The target was a DUF3805 domain-containing protein from Haliea, possibly a single domain of it. The binding site lay where a helix met neighbouring strands and loops, and the binder was a 119-residue nanobody, numbered sequentially along its chain. Every structure and outcome here was computed, and none was tested in the laboratory.

Target sequence: MNIVETEWWSMALAPEWWADVEEDGTVLVADEDDVGCLEMTTLHKTDGDLGQAELRQIAAAESPAASGWQAVTCGDFAGWSTRFIEEDAAVREWYLAAQGLLLFVSYSCDSDNRGMDDAAVDALLDTLALSEAAPG

Starting nanobody: QVQLVESGGGLVQAGGSLRLSCAASGSISDNTVMGWYRQAPGKQRELVAAISSGGRTNYADSVKGRFTISRDNAKNTVYLQMNSLKPGDTAVYYCNLFQREGNAFDIYWGQGTQVTVSS

A model of the two together, with the target as the first chain:
């Protein structure tokens, strides 16, 4: 079992999944079969915690999706998720918060592969855990 | 730090128009999202419209076709043109700015401006 570890959080990967942490801190996650890709971007609020109401407002302003938002819990994080089709891609988005962190997660795959990774991605995200160095 | 100043609110008859302005000052990044939210008494604050520095817009369904958001990036000012106003549009309207710099972000709110639509 592989662990992706960042300054702020960790996540467990199933054996066939891999991750690449880019220089800017963006995390790319995919399996060996190359069905789709999960992109994870972490931002930290410079002052204070990020509340669920404020998070919902960020999602409403930033996401191209107009509706379909559901409250979700992903390990230590909680927030809002939605899904939509954009051009030929099937997309799932999450806007998640824990303390002062904003974790934006986007999964995309070819629309013909829609849903194939859903259970695996849900399982990965459910292992999200804050590090002790999480922002104040 | 950023300060947001709203103006343009007031009393208007149903069917009328108002134009709200929000000027942002301070340390403003090149990559921002500015928007308008509103809150009527006893209700939750809701998104009305948002616009990115690149011009991408997002509107609440209840205002589509009646309200238009725009921005002047040189003045860091966002505008909301509100046409065909209804009594249900009565609320305090708040300007909001979300900005990102590297892996950090900030959220700022204005003090709000009252819009009252009489029947």
């Amino acid at each position: 079992m592989n662990i992706v570890e960042t300054e702020w959080w960790s996540m467990a990967l199933a054996p066939e999944w891999w991750a690449d942490v880019e220089e800017d801190g963006t995390v790319l996650v995919a399996d060996e079969d190359d069905v789709g890709c999960l992109e994870m971007t972490t931002l930290h609020k410079t002052d204070g915690d990020l509340g669920q109401a404020e998070l919902r407002q960020i999602a409403a302003a930033e996401s191209p999706a107009a509706s379909g938002w559901q409250a979700v819990t992903c390990g230590d994080f909680a927030g809002w998720s939605t899904r939509f089709i954009e051009e030929d891609a099937a997309v799932r988005e999450w806007y998640l918060a824990a303390q002062g962190l904003l974790l934006f997660v986007s999964y995309s795959c070819d629309s013909d592969n829609r849903g194939m990774d859903d259970a695996a991605v849900d399982a990965l995200l459910d292992t999200l855990a804050l590090s002790e160095a999480a922002p104040g | 730090q950023v300060q947001l100043v709203e103006s343009g609110g007031g009393l208007v008859q149903a069917g009328g128009s108002l134009r709200l302005s929000c000027a942002a000052s301070g340390s403003i990044s090149d990559n921002t999202v500015m928007g308008w939210y509103r809150q009527a008494p006893g209700k939750q604050r809701e998104l009305v419209a948002a616009i990115s520095s690149g011009g991408r817009t997002n509107y609440a369904d209840s205002v589509k076709g009646r309200f238009t958001i725009s921005r002047d990036n040189a003045k860091n000012t966002v505008y909301l043109q509100m046409n065909s106003l209804k009594p249900g549009d009565t609320a305090v309207y708040y300007c909001n700015l979300f900005q990102r710099e590297g892996n950090a972000f900030d959220i700022y709110w204005g003090q709000g401006t009252q819009v009252t639509v009489s029947s």

In the starting model, the nanobody's CDR3 ran alongside target L43 to T46, with F105 lying against L43, H44, K45, L50 and L102. CDR2, the framework and other CDR3 residues covered the target helix from E54 to E62. Each design was built on, and compared with, the best one so far, called the baseline. All swaps were in the nanobody.

Design 1, G102N+F105D in CDR3, was predicted to bind far worse and was discarded. No reliable pose emerged. G102 had only grazed target L43, whereas F105 had combined extensive packing with backbone hydrogen bonds to target H44 and T46. A charged aspartate probably suited that largely nonpolar patch poorly, although losing the flexible glycine could also have mattered.

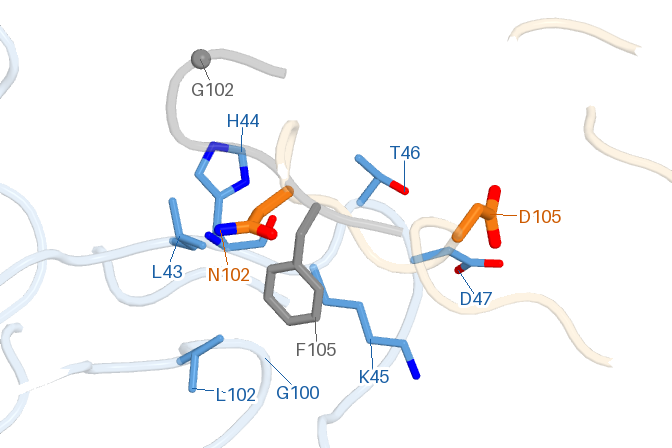
F105D and G102N overlaid on the earlier pose near target L43 to D47 and L102, with old side chains gray, new ones orange and target residues blue. These views use one predicted model apiece and draw its polar contacts as dashes; only those that persist from model to model count as bonds in the text.

Design 2, Q99N+N103Y in CDR3, was predicted to bind better and became the baseline. Position 99 had no lasting target contact in either form. Y103 kept the asparagine's backbone hydrogen bond to target H44, added packing against W8, D24 and G25, and hydrogen-bonded to the backbone of D24 and G25. The longer, polar-tipped ring plausibly helped by reaching new surface, though it was not tested alone.

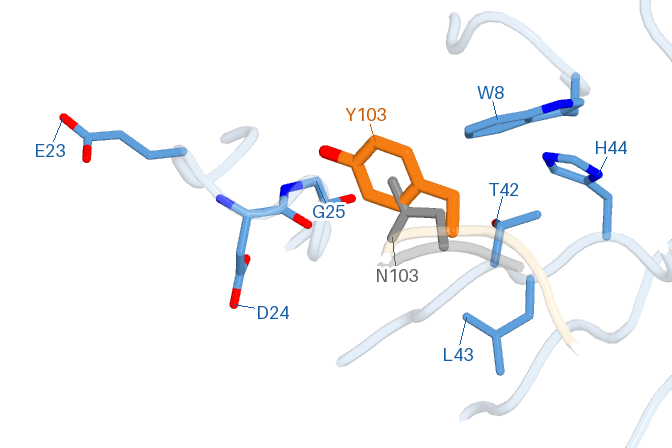
N103Y beside target W8, D24, G25 and H44.

Design 3 combined V33F in CDR1 with R100Y in CDR3, and its predicted binding was far worse. V33 had only brushed target A61 and E62, while F33 rested on E62. Y100 preserved the arginine's contact with L43 and added a hydrogen bond to E62. Elsewhere contacts were traded, with nanobody F98 gaining target A61 but losing L102. Two rings near the helix end may have crowded it, but the contacts did not clearly explain the drop. Neither swap was kept.

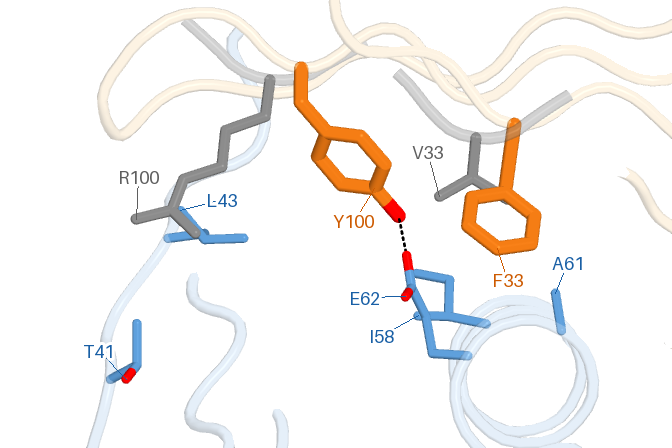
R100Y and V33F near target L43, I58, A61 and E62.

With R100F+I107L in CDR3, design 4 was predicted to bind better, and it replaced the baseline. F100 lay against target I58 as well as L43, a nonpolar pair that seemed well matched to a purely hydrophobic ring. L107 kept the contact with target E54 and exchanged I58 for K45. The pose also shifted: nanobody V33 settled onto target Q57 and A61, and framework Y37 moved its backbone hydrogen bond from Q57 to A53. The gain could not be assigned to one swap.

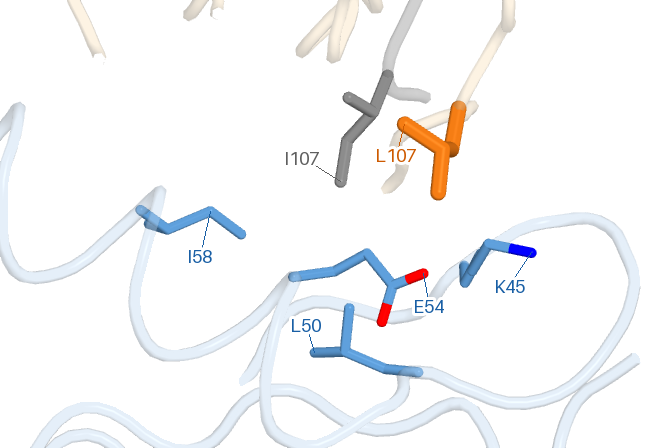
I107L among target K45, L50, E54 and I58.

Design 5, pairing T57I in CDR2 with A104Y in CDR3, was predicted to bind worse and was set aside. T57 had made glancing contact with target A60, and I57 made none that persisted. Y104 extended the alanine's packing on target H44 to T46, and nanobody Y103 gained L43. These added contacts did not account for the loss; an exposed hydrophobic isoleucine was one possible cost.

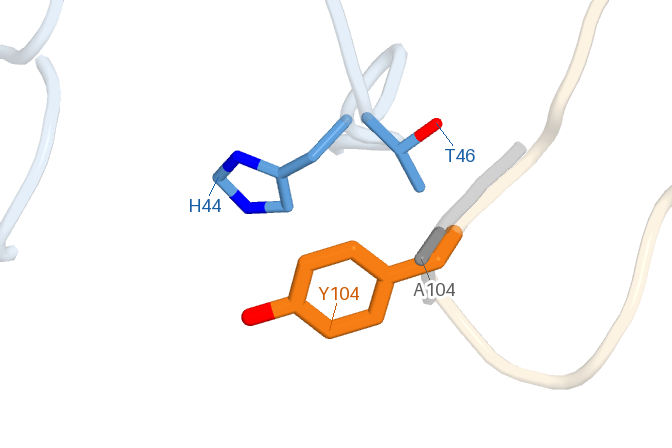
A104Y next to target H44 and T46.

Design 6 joined T32S in CDR1 to A104Y and was predicted to bind far worse, leaving the baseline unchanged. Y104 again covered target H44 and T46, while neither residue at 32 held a stable contact. However, nanobody V33 lost target Q57, F98 lost L50 and W109 lost E54. This loosening around the helix might have reflected an indirect effect on CDR1 shape.

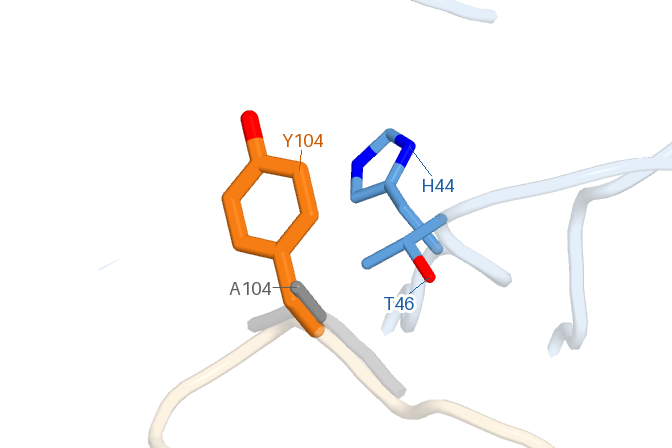
A104Y with target H44 and T46.

For design 7, I51T in CDR2 together with F98V+F105H in CDR3, the prediction was far worse binding, and it was dropped. The model could not place the nanobody with confidence. I51 had scarcely reached target A61, but F98 had packed against L50, E54, Q57 and I58. Shrinking it while making position 105 more polar probably weakened the hydrophobic centre of the interface.

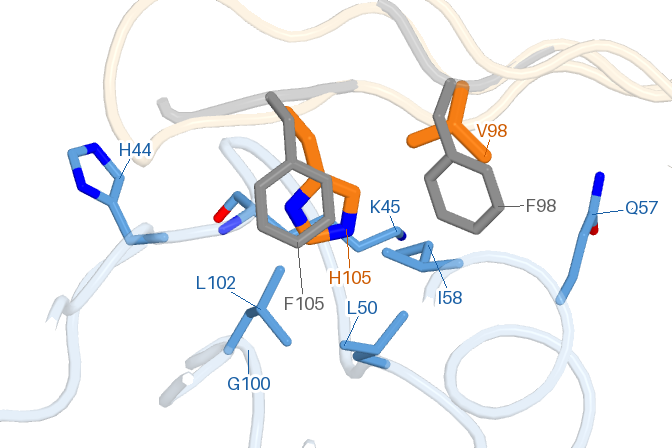
F105H and F98V overlaid on the earlier pose near target K45, L50, Q57, I58 and L102.

Design 8, F98S+A104H in CDR3, was predicted to bind far worse and was not retained. H104 touched target H44 just as alanine had, but S98 lost all the phenylalanine's steady contacts. The pose moved, taking nanobody V33 off target Q57, A61 and E62. Serine was presumably too small and polar to fill the space beside target L50 and I58.

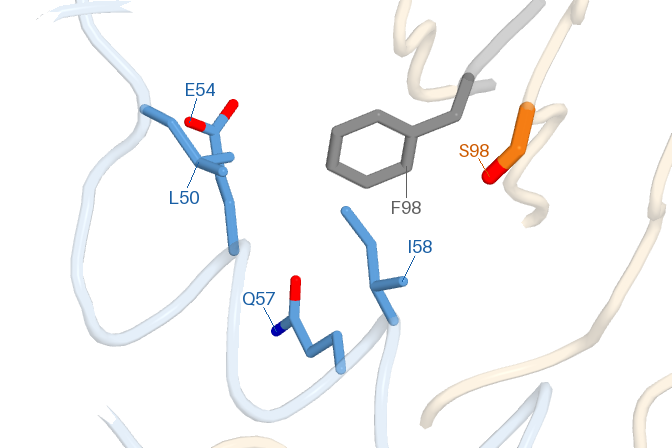
F98S facing target L50, E54, Q57 and I58.

Design 9 carried G35K in CDR1 and R56K in CDR2; it was predicted to bind far worse and was rejected. No dependable complex was obtained. G35 had sat just within reach of target Q57, probably leaving little room for a long lysine. R56 had lain along target A61 to P64, and lysine, despite keeping the charge, may not have reproduced that packing.

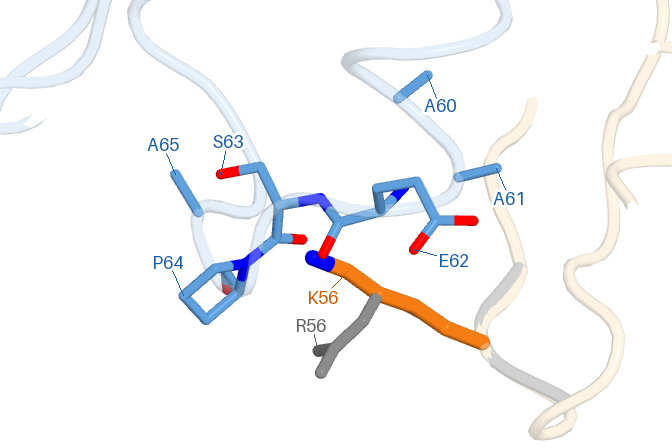
R56K overlaid on the earlier pose beside target A60 to A65.

The CDR3 swaps Y103M+F105D+L107K made design 10, which was predicted to bind far worse and went no further. Its placement was again uncertain. It gave up the tyrosine that hydrogen-bonded to target D24, the phenylalanine against L43, L50 and L102, and the leucine against K45 and E54. Introducing charges where nonpolar side chains had packed was a likely cause.

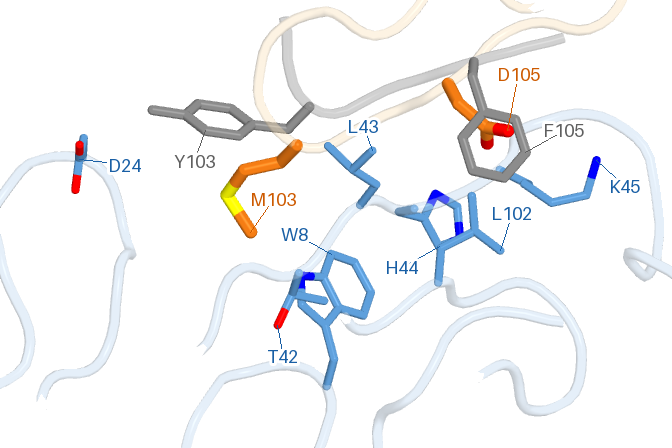
F105D and Y103M near target D24, L43, H44, K45 and L102.

Design 11, N58D in CDR2 with E101R+A104Y in CDR3, was predicted to bind better and took over as the baseline. D58 rested on target A60 as asparagine had, position 101 remained without a persistent contact, and Y104 added T46 to H44. Since A104Y had also appeared in two poorer designs, that extra packing was not a sufficient explanation. Reversing the charge at 101 might have favoured approach to this acidic target, but no design isolated that swap.

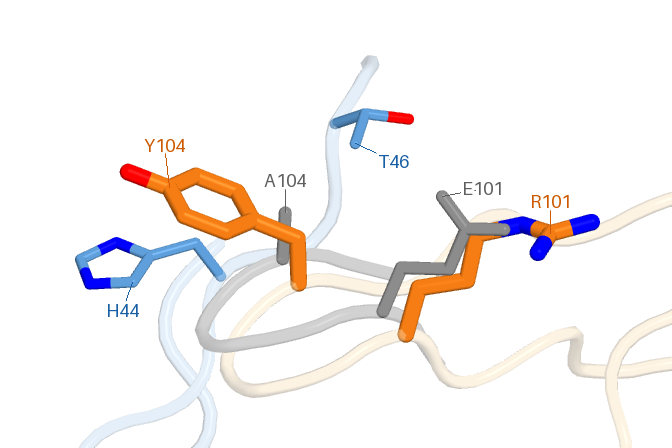
A104Y and E101R, with target H44 and T46.

Design 12, D58H in CDR2 with F100N+Y104M in CDR3, was predicted to bind far worse, so the baseline stood. H58 left target A60, packed against P64 and hydrogen-bonded to the backbone of A61 and S63. M104 kept the tyrosine's partners, whereas N100 kept L43 but lost I58. The pose shifted, and nanobody Y37 lost its hydrogen bonds to target A53 and Q57. The new polar contacts apparently did not compensate for this poorer seating on the helix.

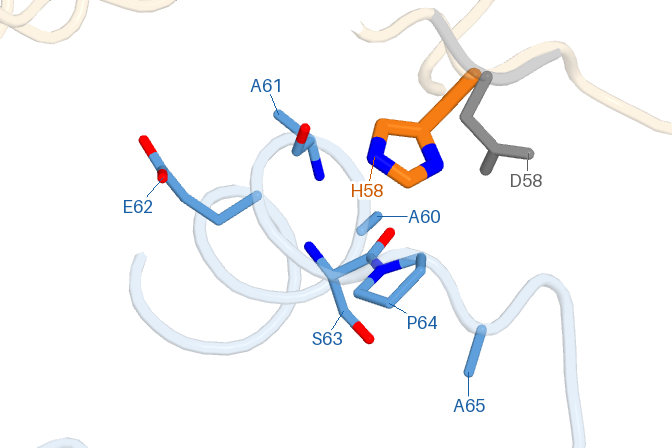
D58H beside target A60 to A65, with the earlier binder overlaid on the new pose.

Design 13 spread T32N+S52Y+F105M across the three CDRs and was predicted to bind far worse; it was discarded. N32 lost a faint contact with target E62, from which nanobody V33 also withdrew, and Y52 touched only A61, like serine. M105 preserved the backbone hydrogen bonds and most of the packing but no longer reached target L43. Methionine may have filled this patch less completely than a ring, though the other swaps could have contributed.

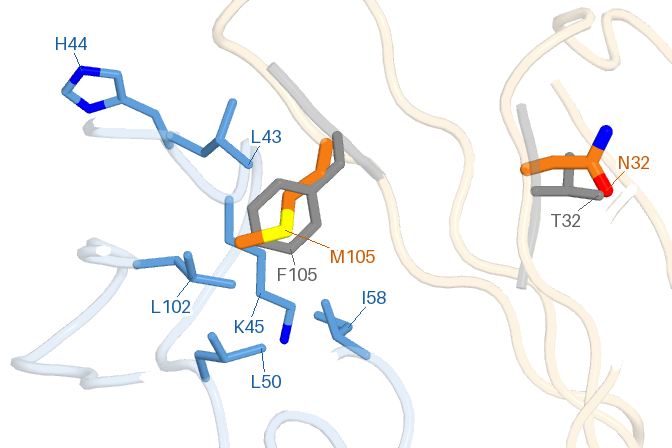
F105M and T32N, with target L43, H44, K45, L50 and L102.

Far worse binding was predicted for design 14, F98L+Y103H+L107G in CDR3, and it was not carried forward. L98 held target Q57 and I58 but lost L50 and E54. H103 lost the tyrosine's hydrogen bond to D24 and its packing on T41, and G107 merely skimmed K45. Nanobody D106 and W109 also lost packing, on target T46 and E54 respectively. Smaller side chains apparently left the interface underfilled, despite some new framework contacts.

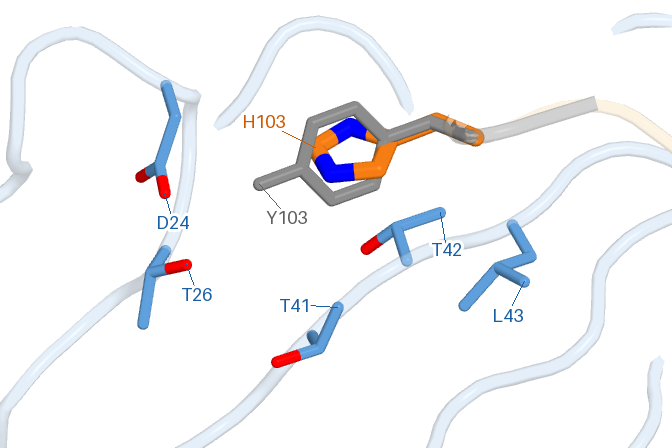
Y103H near target D24, T26, T41 and L43.

Design 15, V33I in CDR1 with Y104E in CDR3, was predicted to bind about as well as the baseline, which stayed in place. I33 added target I58 to the valine's contacts with Q57, A61 and E62, while E104 kept T46 but lost H44. Either both swaps mattered little or their effects cancelled.

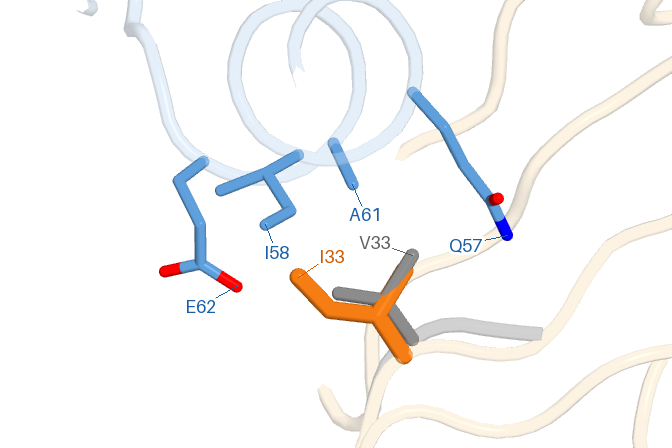
V33I against target Q57, I58, A61 and E62.

The best overall was design 11, carrying N58D+Q99N+R100F+E101R+N103Y+A104Y+I107L. It had a confidently modelled interface and was predicted to bind far better than the starting nanobody.

Final nanobody: QVQLVESGGGLVQAGGSLRLSCAASGSISDNTVMGWYRQAPGKQRELVAAISSGGRTDYADSVKGRFTISRDNAKNTVYLQMNSLKPGDTAVYYCNLFNFRGYYFDLYWGQGTQVTVSS

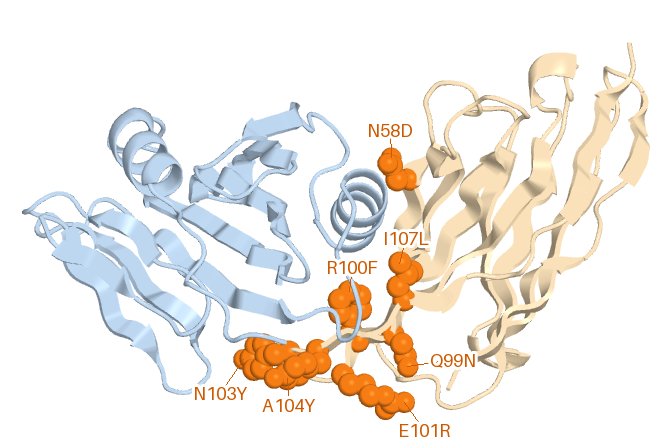
The final complex, with the target pale blue, the nanobody pale orange and side chains that differ from the start as orange spheres.

Taken together, the predictions favoured a CDR3 that paired its backbone with target H44 and T46 while covering target L43, L50, I58 and L102 with hydrophobic side chains. The preferred residues were phenylalanine at nanobody positions 98, 100 and 105, leucine at 107, and tyrosine at 103 to reach target D24. Against the helix, the better models used a modest aliphatic residue at nanobody 33 and framework Y37 as a hydrogen-bond donor, while position 104 appeared more tolerant. The predictions disfavoured designs with smaller or more polar residues at 98 and 105, or added bulk at 35, and new hydrogen bonds near the helix end did not rescue a design. Because swaps were always tested in combination, each of these preferences remained an inference.